The target was a DUF1795 domain-containing protein from Pseudomonadota: MQYQINEGSFSVPDGMQDNSINVLLAGHSGLGFSVVVTRSRLEPGETFEQLVNRQLQLLGQQFSMAEFTDRSDHKDPASGQLRAIEYAVQFKQDGVMVYQRQVGYLLGNTGNVVVMTAAAQAPLSDAQLTQWRAIRASFKPA

The starting design was a minibinder of 75 residues: MTLAEYERIVKPVLMQNAIIRVPDLMRAAGEVPDPEKAVVEMAMDYDDDGNLMLYIEMWYGDRLLGSQEVPVPPD

Co-folded model of the target and the binder:
């Protein structure tokens, strides 16, 4: 199959699984948080909400002081199908508090899920949440 | 990226991504996943060429399912 990155493309054997992670650092933007993209996939017969609940349960078992709060859902207006779920996420890893917002998007009927994570050193301020919501709203599946 | 930034941004996401993949690896091996047996371990150390690396191990009970080595970017 043809694999595309920002710098170009190359061919890989069919059946290779894309487990890439994209990291967009705040840098000099003044944004105050970084954006990380990860990927996952529904299991056979699994609903999108079941995938989200399963993954949060796994994370809660591995991380100290894990909290998943402020859930927000987005449904397809035409079908009513649940298409995105967002949580505020915090936990402790190796003595370091981690603060995130994670939104998962169900991509069409493929069973593919993309997760966008805002990663910060503190809970996002109201101004940062406004910026995050704009980034989230701009997501356009291929 | 500083080491402090890496530990707050990249390392946690790598950990999260590894944790969610353990059940998939168990099913590929023909096992029924038990989430309480899934453990991801991470360590930072220098390789033979002096590059700082993050080593990631995915365990199911006492069985190593897989490992990854990810370069830690310099400052």
């Amino acid at each position: 199959m043809q694999y595309q990155i920002n710098e170009g493309s190359f061919s890989v054997p069919d059946g290779m699984q894309d487990n890439s992670i994209n990291v967009l650092l705040a840098g000099h933007s003044g944004l105050g948080f970084s954006v990380v993209v990860t990927r996952s996939r529904l299991e056979p017969g699994e609903t999108f909400e079941q995938l989200v609940n399963r993954q949060l349960q796994l994370l809660g078992q591995q991380f100290s002081m894990a909290e998943f709060t402020d859930r927000s859902d987005h449904k397809d207006p035409a079908s009513g199908q649940l298409r995105a779920i967002e949580y505020a996420v915090q936990f402790k890893q190796d003595g370091v508090m981690v603060y995130q917002r994670q939104v998962g998007y169900l991509l069409g009927n493929t069973g593919n899920v993309v997760v966008m994570t805002a990663a910060a050193q503190a809970p996002l301020s109201d101004a940062q949440l406004t910026q995050w919501r704009a980034i989230r709203a701009s997501f356009k599946p291929a | 990226m500083t080491l402090a930034e890496y530990e707050r941004i990249v390392k946690p996401v790598l950990m999260q991504n590894a944790i969610i993949r353990v059940p998939d690896l168990m099913r590929a091996a023909g096992e029924v996943p038990d989430p309480e047996k899934a453990v991801v371990e991470m360590a930072m150390d220098y390789d033979d060429d002096g590059n700082l690396m993050l080593y990631i191990e995915m365990w199911y009970g006492d069985r190593l399912l897989g490992s990854q080595e990810v370069p830690v970017p310099p400052d």

The binder laid its first helix across a site formed by the target's strands and a neighboring helix. Binder Ile9, Pro12 and Val13 rested on strand residues including Val36, Phe91 and Ala119, while binder Gln16 and Ile19 met a largely nonpolar patch around target Leu58, Leu59 and Phe63. Farther along, the binder helix approached the target's charged Glu43 and Arg54. All structures and binding effects described here were computed, and none was tested by experiment. Each design was made from the best one so far, the incumbent, and compared with it.

The first design changed proline 35 to tyrosine, in a binder loop where the proline had rested against target Leu58. With this mutation, the modeled complex seemed far more loosely bound. No reliable binding pose emerged, so there were no new contacts to interpret. Proline restricts the backbone, and the starting design may have depended on that restraint.

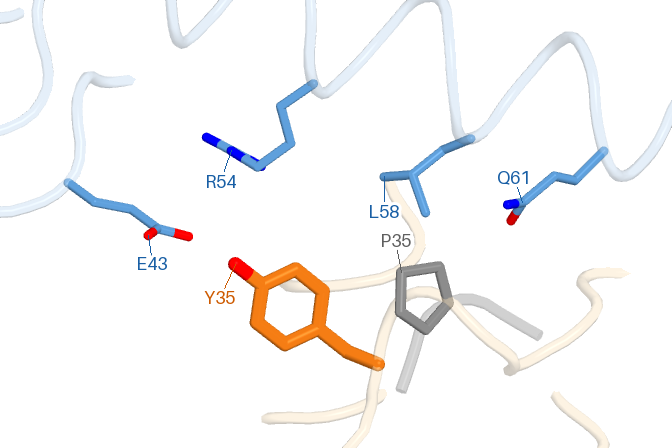
Proline 35 to tyrosine, overlaid on the earlier pose, with the old side chain gray, the new one orange, and target Glu43, Arg54, Leu58 and Gln61 blue. In every panel, a dashed line is a polar contact in that particular model; only those that persist from model to model count as bonds in the text.

In the binder's first helix, arginine 27 to isoleucine replaced a residue that had formed a salt bridge with target Glu43, close to the like charge of target Arg54. The mutation was predicted to weaken affinity greatly. The binder could not be placed with confidence. Isoleucine cannot pair with a carboxylate, and losing that attraction probably outweighed any relief from repulsion.

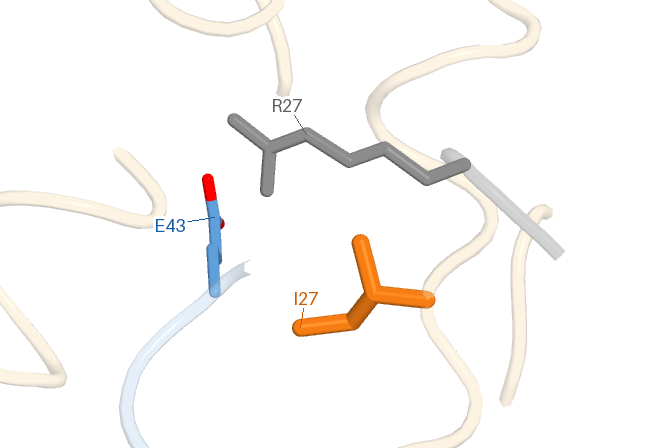
Arginine 27 to isoleucine, overlaid on the earlier pose beside target Glu43.

Arginine 21 to glutamate reversed a charge in the same helix, where the arginine had lain against Asn19 in a target loop. With glutamate in place, the binder was expected to bind far worse, and its position became uncertain. One possible reason was that the new negative charge sat poorly near target Asp18.

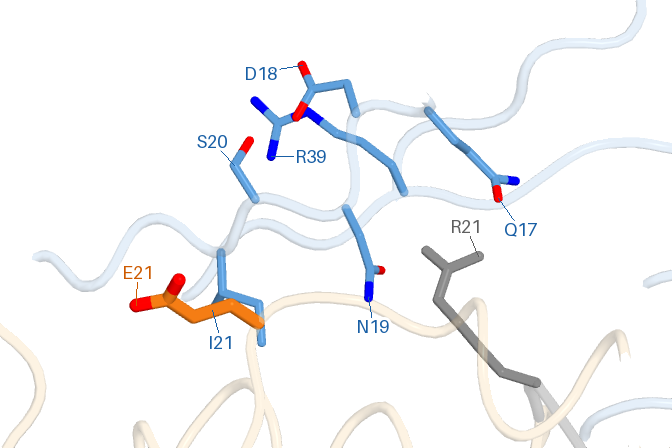
Arginine 21 to glutamate, overlaid on the earlier pose near target Asp18, Asn19, Ile21 and Arg39.

The next design changed arginine 21 to tyrosine, exchanging the side chain beside target Asn19 for a neutral aromatic one. This variant lost much of its predicted affinity. It too lacked a dependable pose, which suggested that neither bulk nor the absence of a negative charge was enough here.

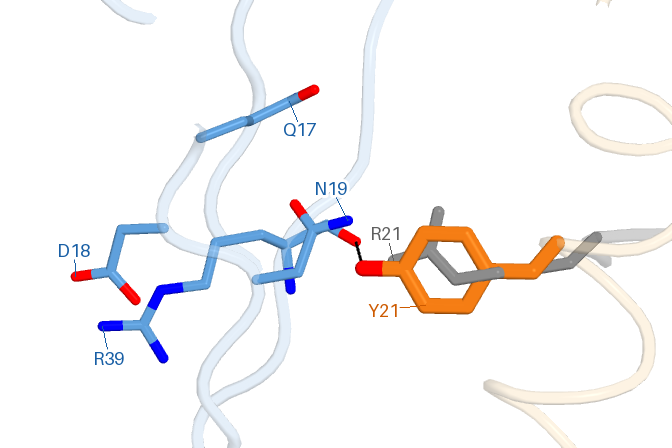
Arginine 21 to tyrosine, with target Gln17, Asp18, Asn19 and Arg39.

Arginine 21 to serine put a small polar residue in place of the long one that had reached target Asn19. With serine, the modeled complex seemed much more loosely bound. No trustworthy arrangement was found. Arginine's length, its positive charge or both may have mattered, and a hydroxyl supplied neither.

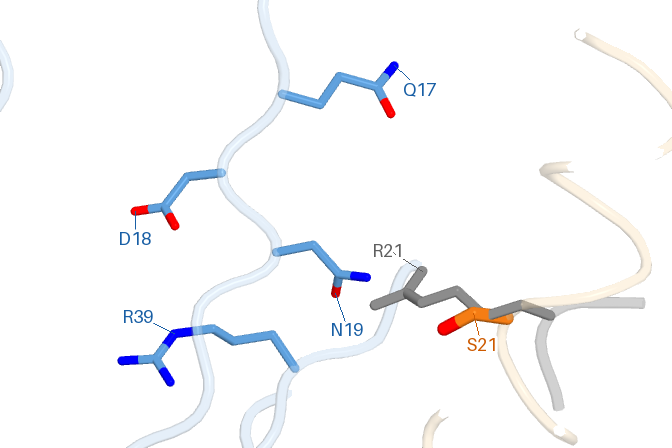
Arginine 21 to serine, with target Gln17, Asp18, Asn19 and Arg39.

Proline 23 to alanine altered a position within the binder's first helix that had pressed against target Leu58. The mutation was predicted to improve affinity greatly, and this design became the incumbent. Alanine itself only grazed Leu58, but the pose shifted. Binder Met1 moved from target Leu25 to Gly27 and His28, binder Glu5 gained a hydrogen bond to that histidine, and binder Arg8 left target Val96 and Gln121. Proline lacks the amide hydrogen needed for a helical hydrogen bond, whereas alanine favors helices. The benefit therefore probably came from a more regular helix that seated differently.

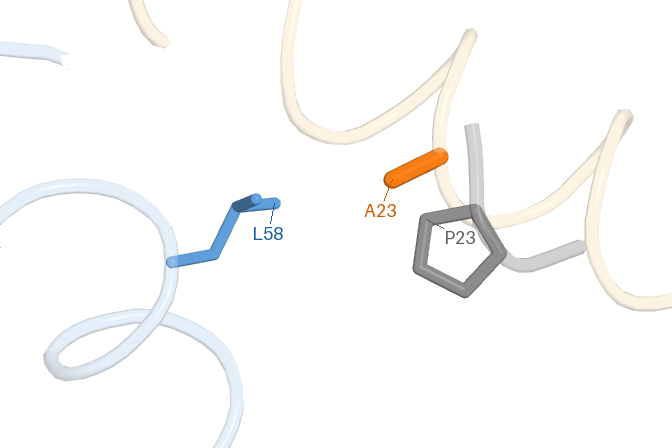
Proline 23 to alanine, beside target Leu58.

With Ala23 carried forward, glutamine 68 to leucine changed a residue in the binder's third strand that had hydrogen-bonded to the backbone of target Ile21. With leucine in place, the binder was expected to bind much worse. Leu68 made no stable target contact, and the pose shifted. Binder Met1 and Glu5 lost their hold around target His28, although binder Lys11 gained a salt bridge to target Asp94. The glutamine's hydrogen bond, which a leucine side chain cannot make, likely helped hold the binder in register.

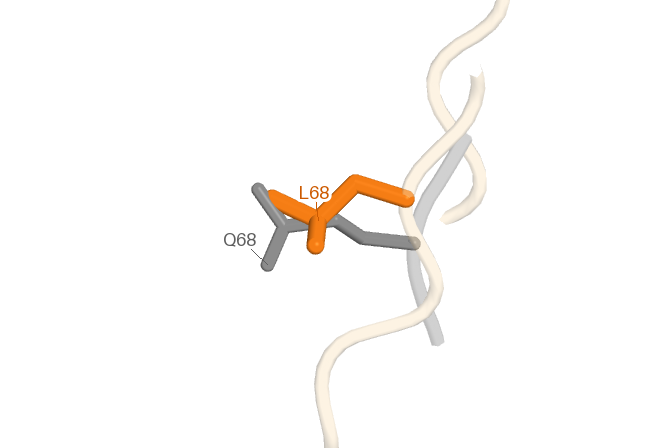
Glutamine 68 to leucine, with the old binder overlaid on the new pose and no target residue near enough to draw.

Isoleucine 19 to arginine introduced a charge where the binder helix had nestled against target Leu58, Gln62 and Phe63. The variant lost predicted affinity. Of those partners, arginine kept only Gln62. Nearby, binder Gln16 lost its contact with target Phe63 and its hydrogen bond to target Gln100, and binder Ile20 left target Leu59. A charged group plausibly suited this greasy patch poorly.

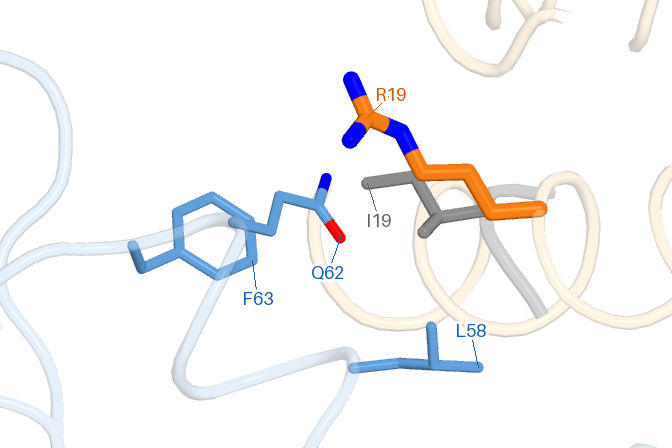
Isoleucine 19 to arginine, with target Leu58, Gln62 and Phe63.

Arginine 21 to asparagine came next, at a position that in this incumbent only brushed target Asn19 and Ile21. With asparagine, the modeled complex seemed far more loosely bound, and no convincing pose remained. Such light contacts did not explain so large a loss. The arginine may have acted through longer-range electrostatics or by supporting the binder's own structure.

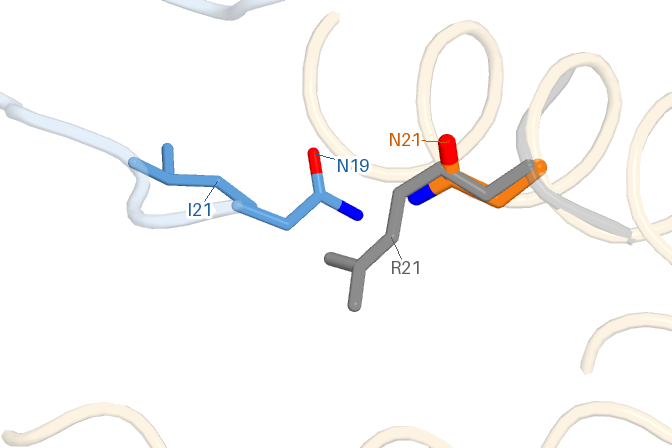
Arginine 21 to asparagine, with target Asn19 and Ile21.

Isoleucine 19 to leucine moved a branch in the side chain that had touched target Leu58, Gln62 and Phe63. The mutation was predicted to weaken affinity sharply. Leucine retained Gln62 and Phe63 but missed Leu58. Contacts also changed at the binder's amino terminus, where Met1 returned to target Leu25 and Glu5 lost its bond to target His28. Since the two isomers are similarly hydrophobic, shape was the likelier cause.

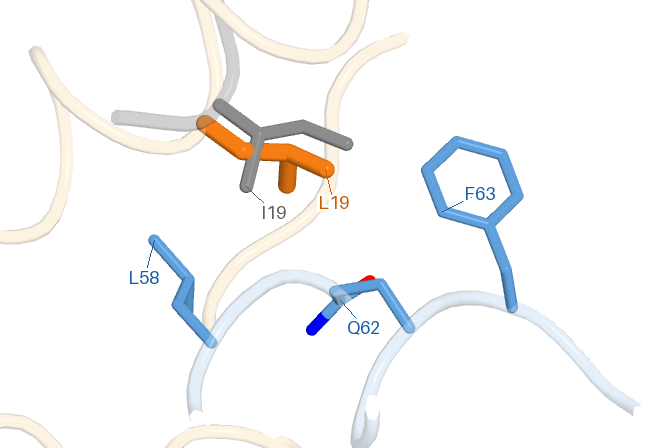
Isoleucine 19 to leucine, with target Leu58, Gln62 and Phe63.

Methionine 15 to phenylalanine placed a rigid ring at a binder helix position that had only skimmed target Phe63. With phenylalanine in place, the binder was expected to bind far worse. The ring lay against target Ile21 instead, in a different overall pose. The incumbent's arrangement perhaps had room for a flexible methionine but not for the ring.

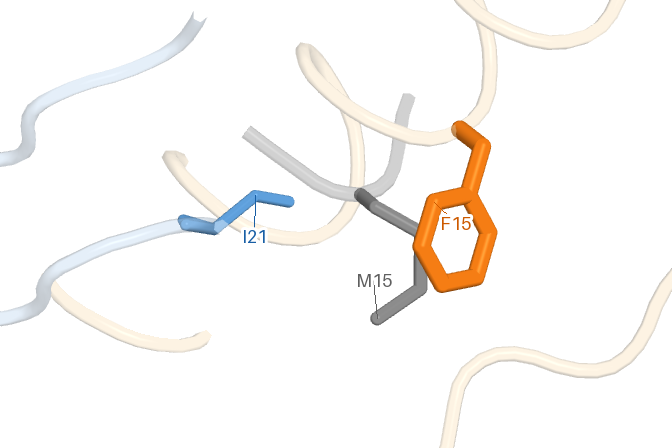
Methionine 15 to phenylalanine near target Ile21, with the old binder overlaid on the new pose.

Proline 35 to tyrosine was then tried on the Ala23 incumbent, in which the loop proline touched target Gln62. The variant gained predicted affinity and became the incumbent. Tyrosine kept Gln62 and also reached target Leu58, plausibly covering more of the target helix with its broad ring. The same mutation had fared very badly in the starting design, so its value depended on position 23, perhaps because the shifted pose gave the ring room.

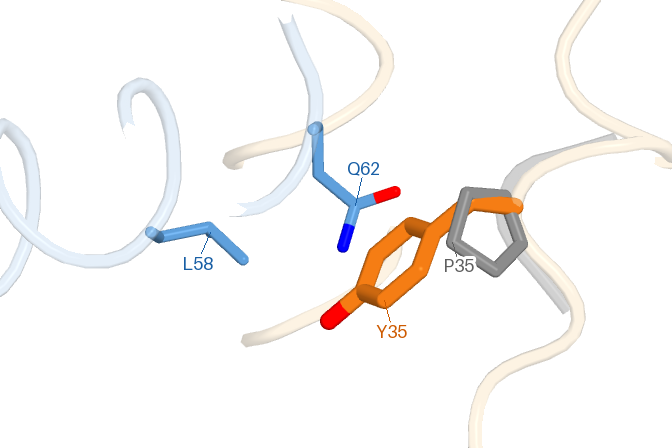
Proline 35 to tyrosine, with target Leu58 and Gln62.

With Ala23 and Tyr35 both carried forward, isoleucine 19 to methionine substituted an unbranched chain for the one lying against target Leu58, Gln62 and Phe63. The modeled complex seemed much more loosely bound. Methionine held only Gln62, binder Gln16 parted from target Phe63, and binder Tyr6 lost a hydrogen bond to the backbone of target Ala26. A flexible chain may have filled the patch less firmly than isoleucine.

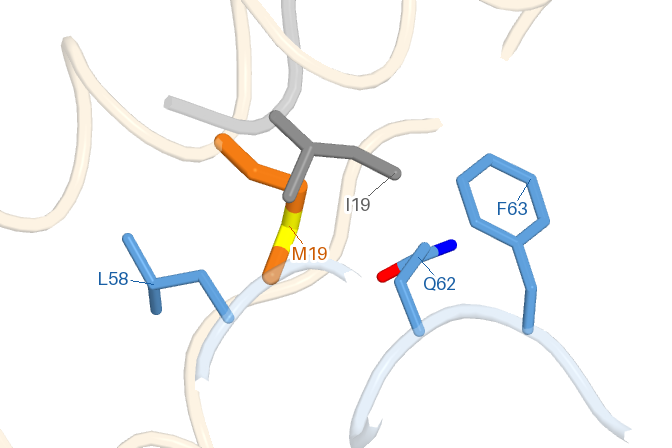
Isoleucine 19 to methionine, with target Leu58, Gln62 and Phe63.

Glutamate 5 to isoleucine removed a charge early in the binder helix, where the glutamate now made only glancing contact with target Gln121. The mutation was predicted to weaken affinity greatly. Isoleucine touched Gln121 just as lightly, but binder Tyr6 lost its bond to target Ala26 and binder Leu54 left target Leu25. Although binder Val10 gained contact with target Val23, the cost may have come indirectly from disturbing the fit along that target loop.

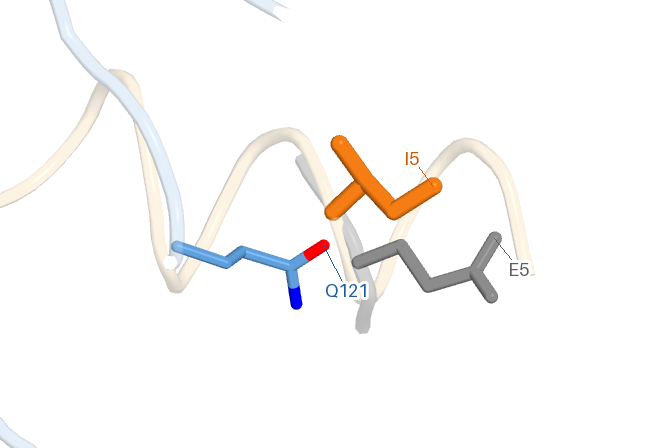
Glutamate 5 to isoleucine, beside target Gln121.

Isoleucine 19 to phenylalanine brought an aromatic ring to the position touching target Leu58, Gln62 and Phe63. With phenylalanine in place, the binder was expected to bind about as well, and the incumbent stayed. The ring met Gln62 and Phe63 but not Leu58. Binder Ile20 lost target Leu59, while binder Arg27 settled against target Glu43. Aromatic packing with Phe63 may have offset the losses.

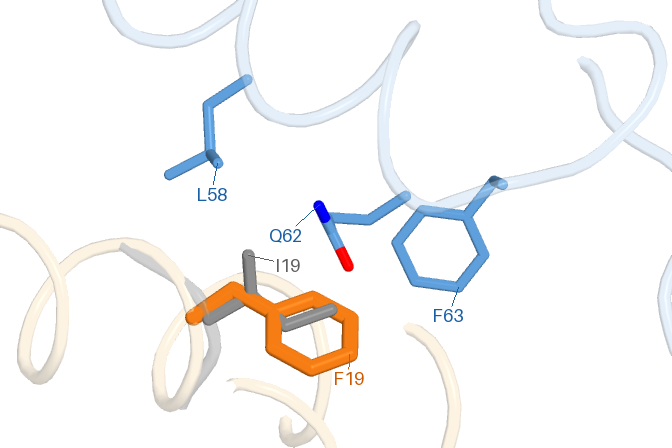
Isoleucine 19 to phenylalanine, with target Leu58, Gln62 and Phe63.

Asparagine 17 to aspartate added a negative charge where the binder helix rested on Thr38 in a target strand. The variant roughly kept its predicted affinity and was not carried forward. Aspartate made the same contact, suggesting that size and shape mattered more here than the difference between an amide and a carboxylate.

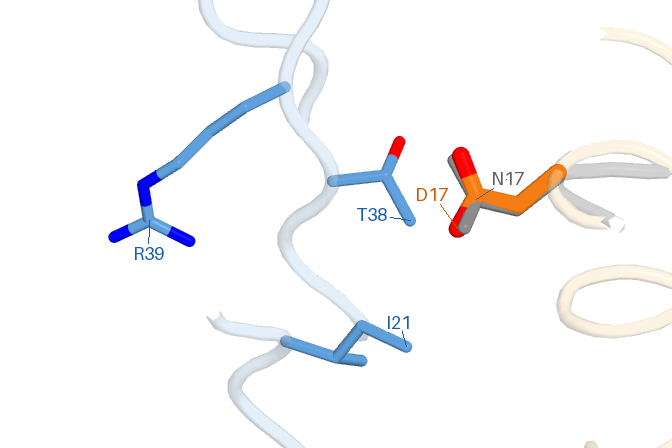
Asparagine 17 to aspartate, with target Ile21, Thr38 and Arg39.

In the binder's second strand, methionine 58 to leucine shortened a side chain that had leaned on target Ile21. With leucine, the modeled complex seemed far more loosely bound. The new residue had no consistent target contact, and gains by binder Arg8 on target Val96 and binder Arg27 on target Glu43 did not compensate. Methionine's reach was probably needed to span the gap.

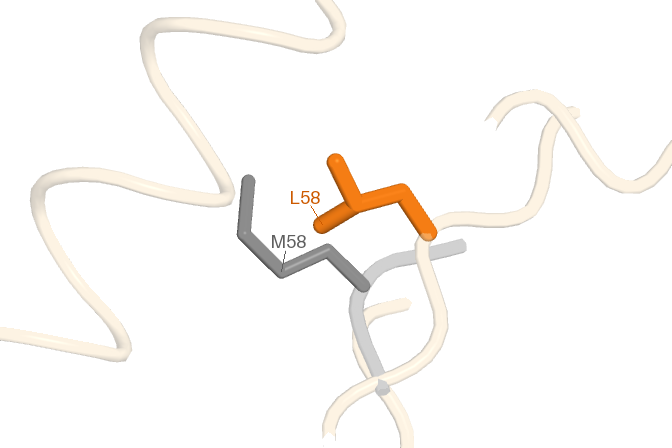
Methionine 58 to leucine, with the old binder overlaid on the new pose and no target residue near enough to draw.

Isoleucine 19 to tryptophan greatly enlarged the binder residue in contact with target Leu58, Gln62 and Phe63. The mutation was predicted to weaken affinity. Tryptophan preserved those contacts, but binder Gln16 lost target Phe63 and binder Ile20 lost target Leu59. Despite gains farther away, at binder Glu5 and Arg27, the bulky ring may have kept its neighbors from seating closely.

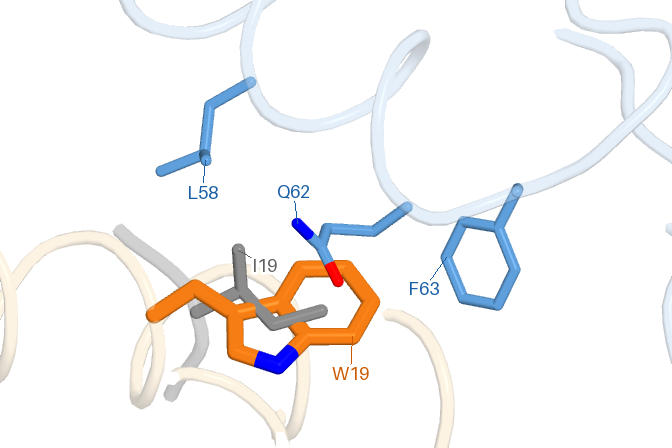
Isoleucine 19 to tryptophan, with target Leu58, Gln62 and Phe63.

Glutamate 5 to aspartate retained the charge but shortened the side chain that had grazed target Gln121. With aspartate in place, the binder was expected to bind far worse. No reliable pose emerged, and the contacts offered no explanation. Aspartate and isoleucine both tend to favor helices less than glutamate does, so a less stable helix was one reading that fit both mutations.

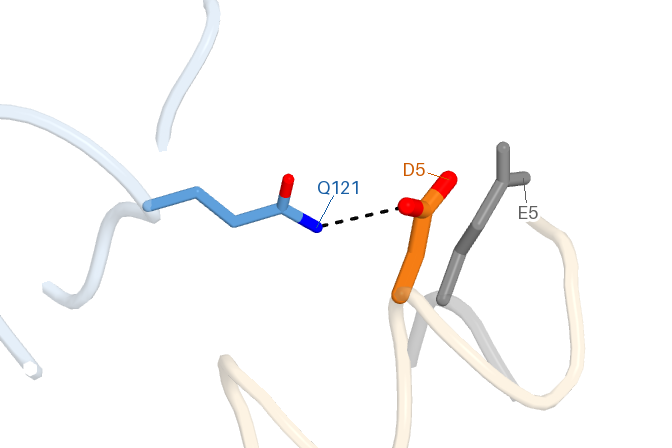
Glutamate 5 to aspartate, beside target Gln121.

The best design overall combined proline 23 to alanine with proline 35 to tyrosine: MTLAEYERIVKPVLMQNAIIRVADLMRAAGEVPDYEKAVVEMAMDYDDDGNLMLYIEMWYGDRLLGSQEVPVPPD

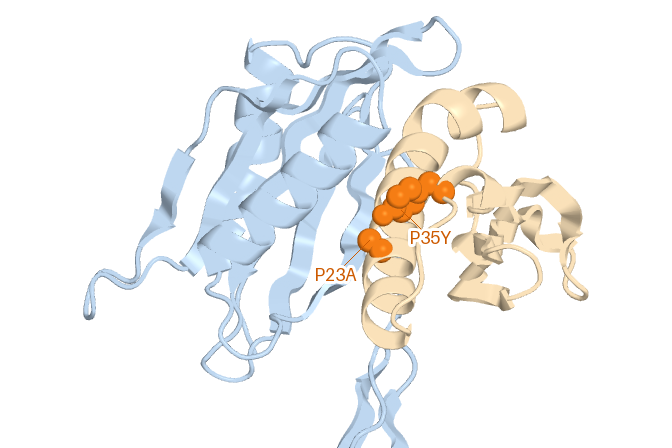
The whole final complex, with the target pale blue, the binder pale orange, and the changed side chains, Ala23 and Tyr35, as orange spheres.

This design had a confidently modeled interface and was predicted to bind far better than the start. The predictions favored a helix that set compact nonpolar residues, binder Ile9, Pro12 and Val13, on the target's strands, with binder Gln16 hydrogen-bonding to target Gln100 and Gln102, although none of those positions was varied. Against the target helix, they favored alanine over proline at binder position 23 and, only with that change, tyrosine at 35. Binder position 19 suited isoleucine or phenylalanine, but not leucine, methionine, tryptophan or arginine, so hydrophobicity alone was a poor guide.

Around that core, the predictions favored binder Arg27 for its salt bridge to target Glu43, and the binder's long Met58 and hydrogen-bonding Gln68 for their hold on target Ile21. Binder position 17 accepted asparagine or aspartate. The changes to avoid included leucine at binder position 58 or 68, phenylalanine at 15, and every replacement tried for binder Glu5 and Arg21, which appeared to matter much more than their modest contacts suggested.